# Tuning a minibinder against an endospore appendage protein

A leucine on a loop, with a second leucine beside it, marks this site on the endospore appendages core domain-containing protein from Bacillales. Our binder is a helical miniprotein of 64 residues. Its structures and binding outcomes, however plausible, are computed rather than measured.

Target sequence: MGHGDFSCCDPKNFVQDKICNNFTVSGDDVVGADILYATNSNELIFSSGYIKNVGNFPITVQFVKGADPITGIGGTIVRQADVTSGGSFSFTVSRFDTVRAFATGATPLLPAAGEFCITPRYVIG

Starting binder: SLSPYKGLPREELERVVREQFEIFKRGLKGMSKEERKKLIRAFSEFVKALGIDMNEEYNELLNQ

A model of the two together, with the target as the first chain:
Amino acid sequence: MGHGDFSCCDPKNFVQDKICNNFTVSGDDVVGADILYATNSNELIFSSGYIKNVGNFPITVQFVKGADPITGIGGTIVRQADVTSGGSFSFTVSRFDTVRAFATGATPLLPAAGEFCITPRYVIG
Amino acid sequence: SLSPYKGLPREELERVVREQFEIFKRGLKGMSKEERKKLIRAFSEFVKALGIDMNEEYNELLNQ
Repeated sequence: MGHGDFSCCDPKNFVQDKICNNFTVSGDDVVGADILYATNSNELIFSSGYIKNVGNFPITVQFVKGADPITGIGGTIVRQADVTSGGSFSFTVSRFDTVRAFATGATPLLPAAGEFCITPRYVIG
Repeated sequence: SLSPYKGLPREELERVVREQFEIFKRGLKGMSKEERKKLIRAFSEFVKALGIDMNEEYNELLNQ
């Protein structure tokens, strides 16, 4: 005899589909940073993904908790990566609410550019 | 995109471009000569399209 189709005692997971977007970064420090991902959830979140740098400026990417959900400023840096021109950064990071990026030397006239992909995951209950 | 800049008064346009040029210069530090040339040309093409002459400033950067 097999078990039923549904197990009531197994943990349930919620995995959001992979989200990918091209982005530009025109701010050269954290004040002018662009927000790549934001949530106001404090649940146990595990995420994986990558950032590709397709421009000519190094890009600084910060995973932060407690940042302002509109401006992206503040918070505590959980993880930081510097992604070189033509390089990429793969991540597995949890317990954050914002991903922001800036690039020294980037301006609105000549911004940095990349691709950002994230698969957020958390446990219900 | 050049659209946000084309409608600005001339004095404000020059101020904004020169402010961005100072930021841009900081990003060139530590780059190879070839990378610097590529970025300087790209920046100068955008600025030239706005009708602003900064050729002396670019020549100084290229000769560093």

Each step mutates the current lead, the best binder so far.

1. Binder L39, on helix 2, rests against target N56 and F57. What is the expected effect of L39T? It is expected to diminish binding. No reliable bound structure emerges, though the smaller, more polar threonine may cover the aromatic ring less well in this background.

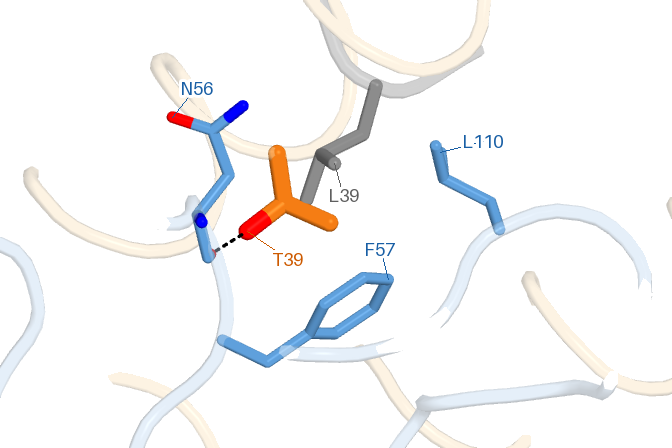
L39T near target N56, F57 and L110, with the old side chain gray, the new one orange and target residues blue. Each close-up shows one of several predicted models, with close polar atoms joined by dashes; the discussion ignores those that don't recur across predictions.

2. Binder Q20, on helix 1, lies along target T107, P108 and L109, hydrogen bonding to T107 and the L109 backbone. Where does Q20N stand? Behind the current lead in predicted binding. Its placement is uncertain, but an amide one carbon shorter may miss those partners.

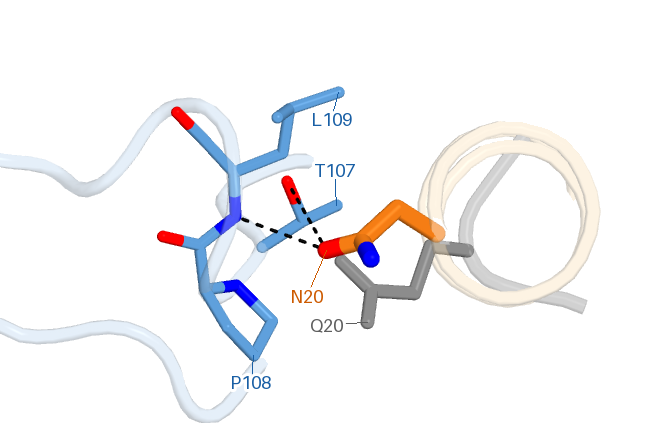
Q20N near target T107, P108 and L109.

3. Binder R26, on helix 1, forms a salt bridge with target D28. Does R26D outperform the current lead? No, it is predicted to underperform. The contacts are unresolved, but repulsion between two acids is a plausible cause.

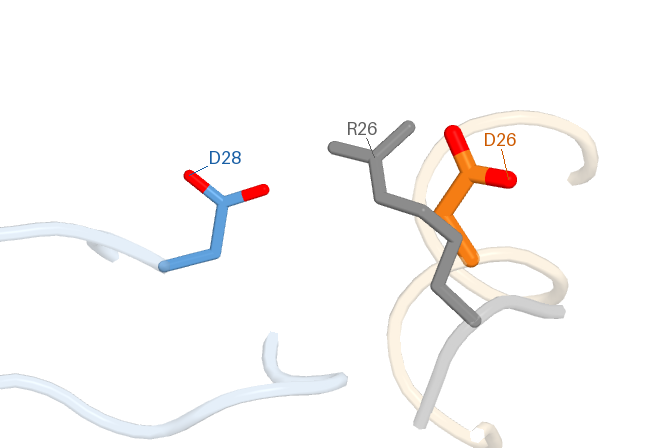
R26D beside target D28.

4. Binder I23 touches target D28, G105 and T107, while binder L50 grazes target L109. Is binding worse or better with I23A+R26H+L39T+L50V, which also alters the salt bridge and a contact with target F57? Worse, the prediction says. No dependable structure results, and all four shortened side chains could share the blame.

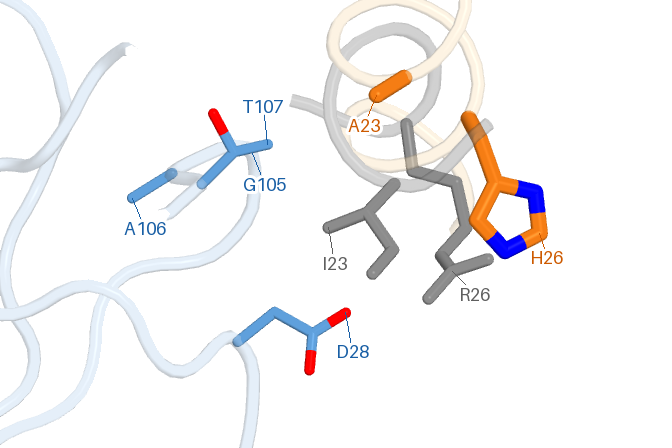
I23A+R26H near target D28, G105 and T107.

5. Binder G27 skims target T104 and G105, binder K38 hydrogen bonds to target N56, and binder F43 meets target L109 and L110. Would I23E+G27Y+K38T+F43Y bind better or worse? Worse: predicted binding drops. The arrangement is unclear, though an acid near target D28 or bulk replacing glycine could hurt.

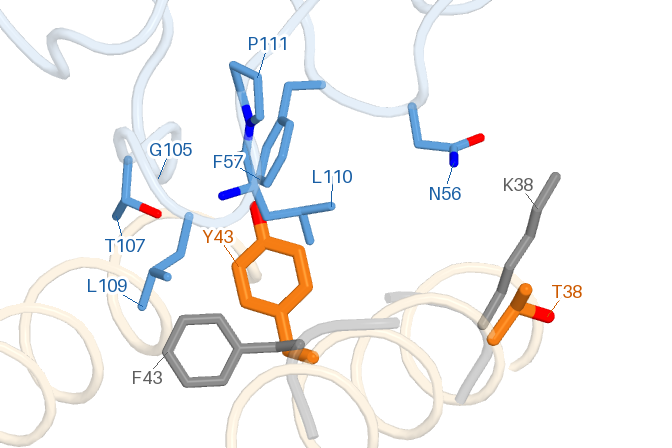
F43Y+K38T, overlaid on the earlier design's pose, near target N56, F57, L109 and L110.

6. Binder S3, E35 and Y58 make no consistent target contact, unlike L39. Does S3E+E35Q+L39T+Y58F enhance binding? Yes, the predicted gain is large, and this becomes the current lead. Q35 hydrogen bonds to the backbone of target N56, and T39 keeps the leucine's partners. Binder M31 gains contact with target F57, while binder Q20 loses its packing against target L109. The new contacts may help, but no mutation can take sole credit, and L39T alone does worse.

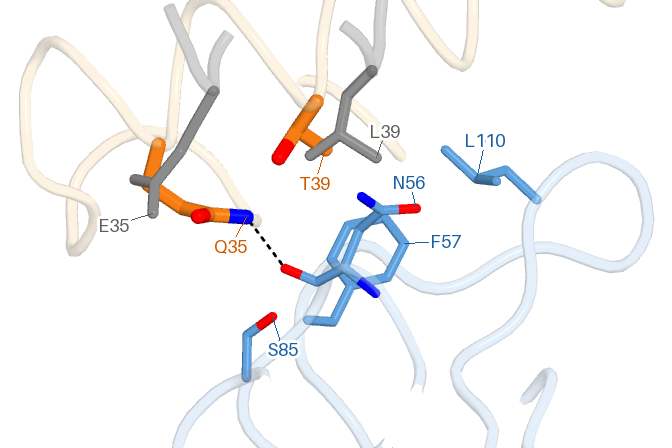
L39T+E35Q near target N56, F57, S85 and L110.

7. Binder Y5 leans on target L109, which binder L2 only brushes. The binder's S1 has no steady partner, and its K38 now just grazes target N56. What should we expect from S1D+L2P+Y5R+K38R? Greatly diminished predicted binding. There is no trustworthy structure to explain it, although trading an aromatic ring for a charge beside leucine may contribute.

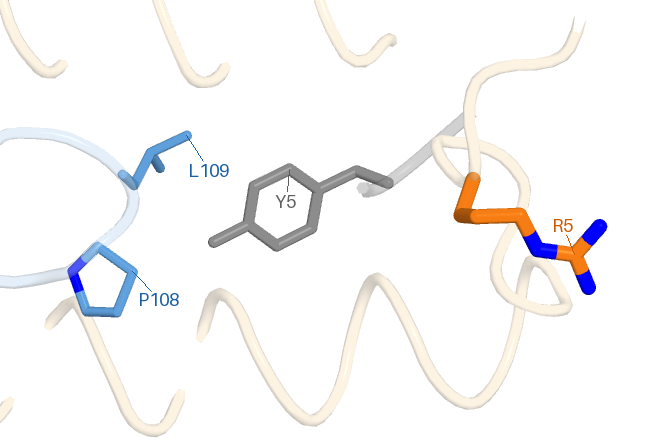
Y5R, overlaid on the earlier design's pose, near target P108 and L109.

8. Binder R26 still pairs with target D28. Where does R26K stand? Ahead in predicted binding, so it joins the current lead. Lysine keeps the salt bridge, consistent with a positive charge suiting this spot. The contacts do not explain its edge over arginine.

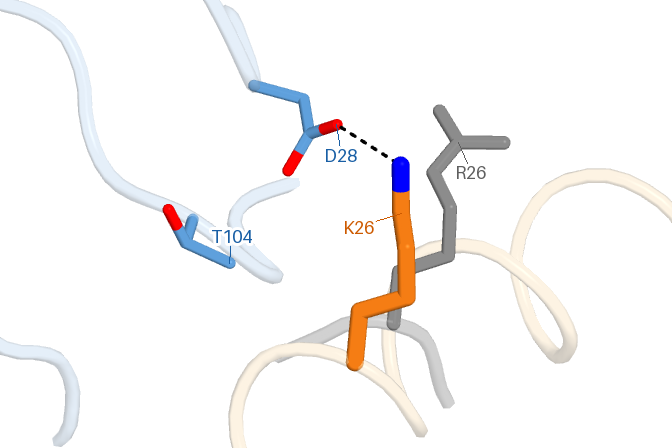
R26K near target D28 and T104.

9. Binder F46, on helix 2, presses against target L109. Does F46P outperform the current lead? Yes, it is predicted to, and it carries forward. Proline touches the same leucine. Binder Q35 loses a hydrogen bond to target N56 but still bonds to its backbone. Proline usually strains a helix, and these contacts leave the gain unexplained.

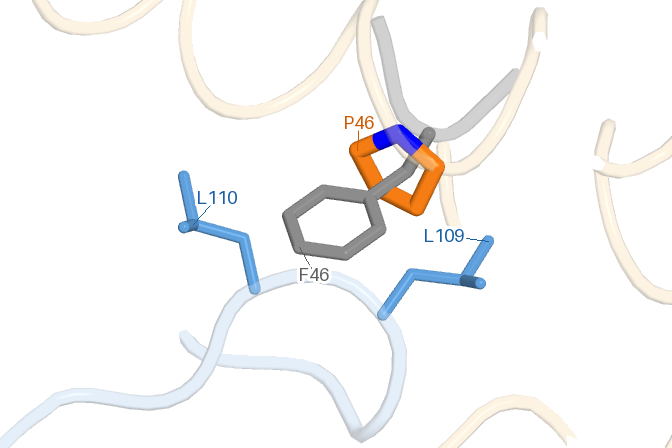
F46P near target L109 and L110.

10. Binder F24, next to I23, nestles against target F57 and L110, while binder K26 now only skims target D28 and T104. Is binding worse or better with I23P+F24V+K26E+L50V? Far worse, as modelled. P23 loses target D28, V24 loses target L110, and E26 and V50 have no steady partners. The binder's first two residues engage the leucine-bearing loop as its Y5 lets go. Thinner packing along helix 1 may be responsible.

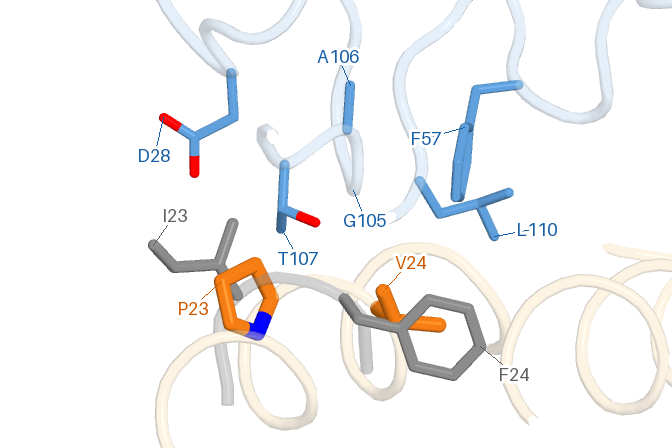
I23P+F24V near target D28, F57, G105, T107 and L110.

11. Binder K38 lies at the fringe, just reaching target N56. Would K38I bind better or worse? Neither: predicted binding is about the same, and the current lead stays. Isoleucine makes an equally faint contact, suggesting that the charge contributes little.

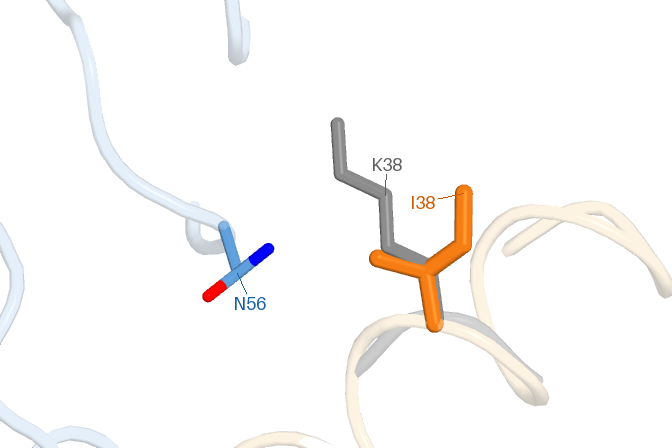
K38I beside target N56.

12. Binder V17, on helix 1, sits against target L109. Does V17R enhance binding? No, it reduces predicted binding. Arginine finds no steady target contact, probably because a long, charged side chain is a poor substitute for valine's compact, greasy surface.

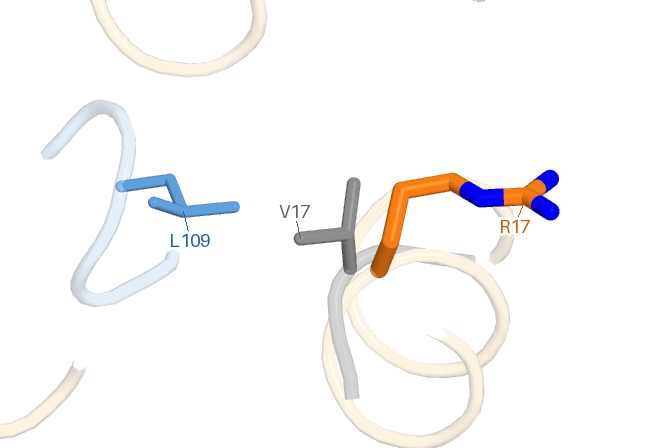
V17R beside target L109.

13. Binder G27, on helix 1, lightly touches target F57, T104 and G105. What is the expected effect of G27K? It is expected to diminish binding sharply. No convincing complex emerges. Glycine may let the helix approach these loops more closely than a large side chain allows.

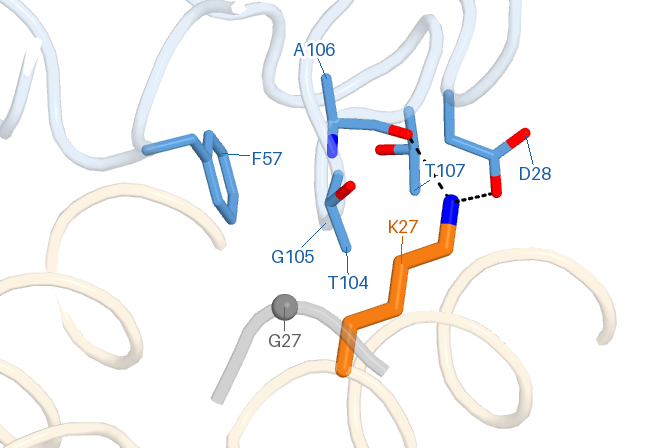
G27K near target D28, F57, T104 and G105.

14. Binder A42, on helix 2, touches target L110. Where does A42F stand? About level with the current lead in predicted binding, so it is not kept. The ring retains that contact and also reaches target N56. There seems to be room here, but little reward for filling it.

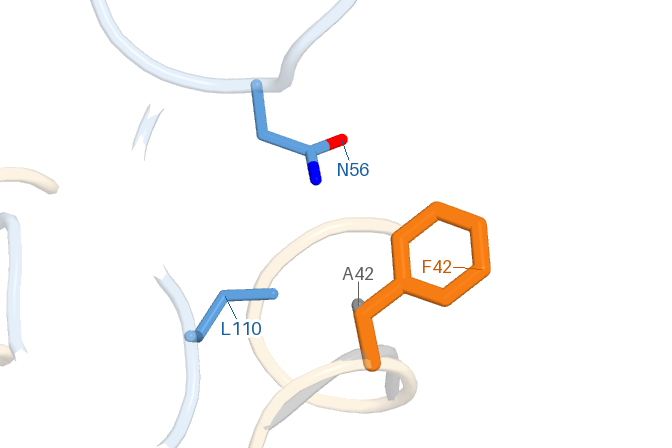
A42F near target N56 and L110.

15. K38E reverses the charge on the binder side chain that grazes target N56. Does it outperform the current lead? No, predicted performance is on par, and lysine stays. Glutamate also scarcely reaches the target, which may explain why positive, negative and nonpolar residues fare alike.

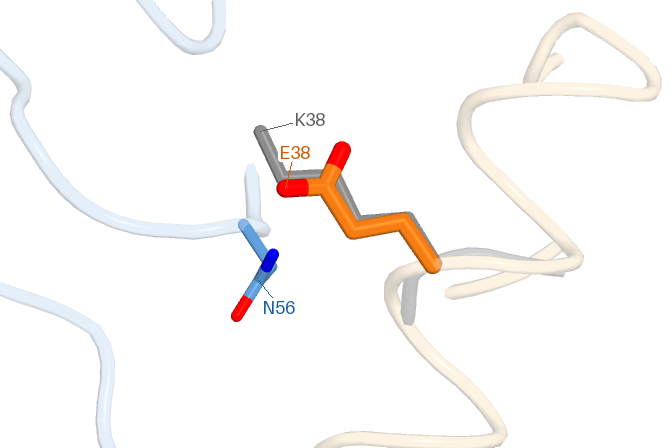
K38E beside target N56.

16. Binder Y5, in the opening loop, covers part of target L109. Is binding worse or better with Y5L? Neither: the prediction hardly changes, and tyrosine stays. Leucine preserves the contact, though binder Q20 loses its hydrogen bond to target T107. Nonpolar surface appears sufficient at position 5.

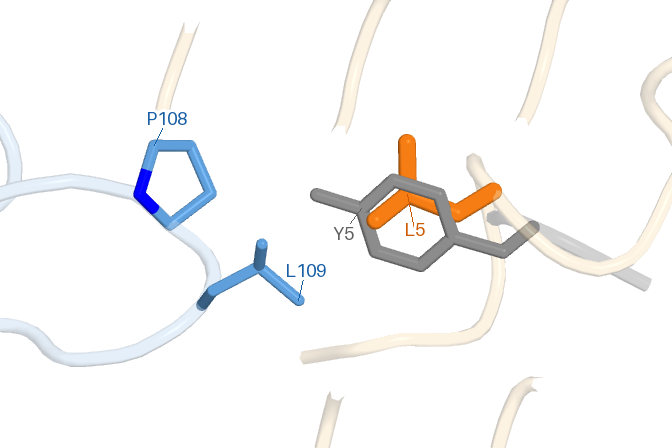
Y5L near target P108 and L109.

17. Binder F43, on helix 2, spans target L109 and L110. Would F43A bind better or worse? Much worse: predicted binding drops steeply. Alanine reaches only target L110, and binder A42 loses its own contact with that residue. The large ring probably seats the helix against both leucines.

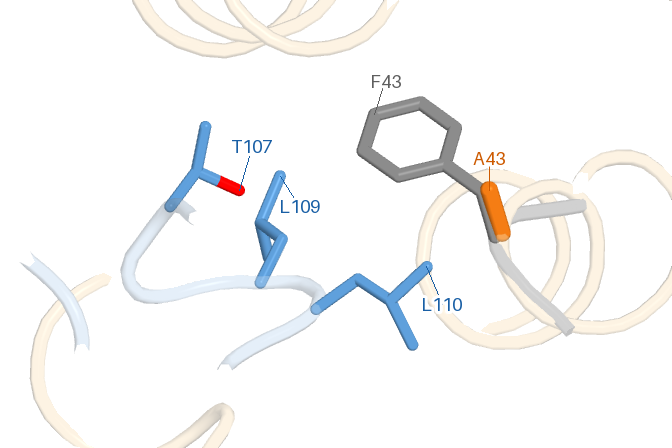
F43A near target T107, L109 and L110.

18. A42S adds a hydroxyl to the small binder side chain facing target L110. Does it enhance binding? No, predicted binding is essentially unaltered, and alanine stays. Serine keeps the contact, suggesting that this position tolerates modest polarity as well as bulk.

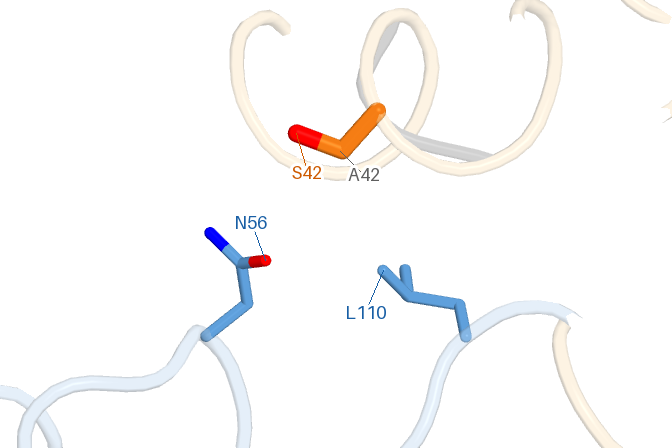
A42S near target N56 and L110.

The best design overall comes from step 9 and carries S3E+R26K+E35Q+L39T+F46P+Y58F. It is predicted to bind far better than the start, with a confidently modelled interface.

Final binder: SLEPYKGLPREELERVVREQFEIFKKGLKGMSKEQRKKTIRAFSEPVKALGIDMNEEFNELLNQ

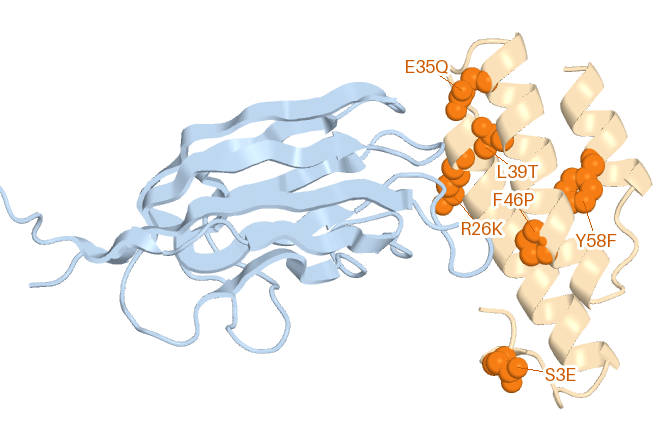
The final complex, with the target pale blue, the binder pale orange and side chains that differ from the start as orange spheres.

So what does this target want? The predictions favor a nonpolar cradle for target L109 and L110. On the binder, that means a large ring at 43, a compact hydrophobic residue at 17, and tyrosine or leucine at 5. Proline beats phenylalanine at 46, for unclear reasons. Binder I23, F24 and M31 extend the packing toward target T107 and F57, though none is tested alone.

Around that patch, the predictions favor a binder with glutamine's reach at 20, lysine at 26 near target D28, and glycine at 27. Binder Q35 and T39 meet target N56, but have support only as part of a group, while binder positions 38 and 42 are forgiving. The changes to avoid are shortening Q20, shrinking F43, placing an acid at 26, and putting a long, charged side chain at 17 or 27.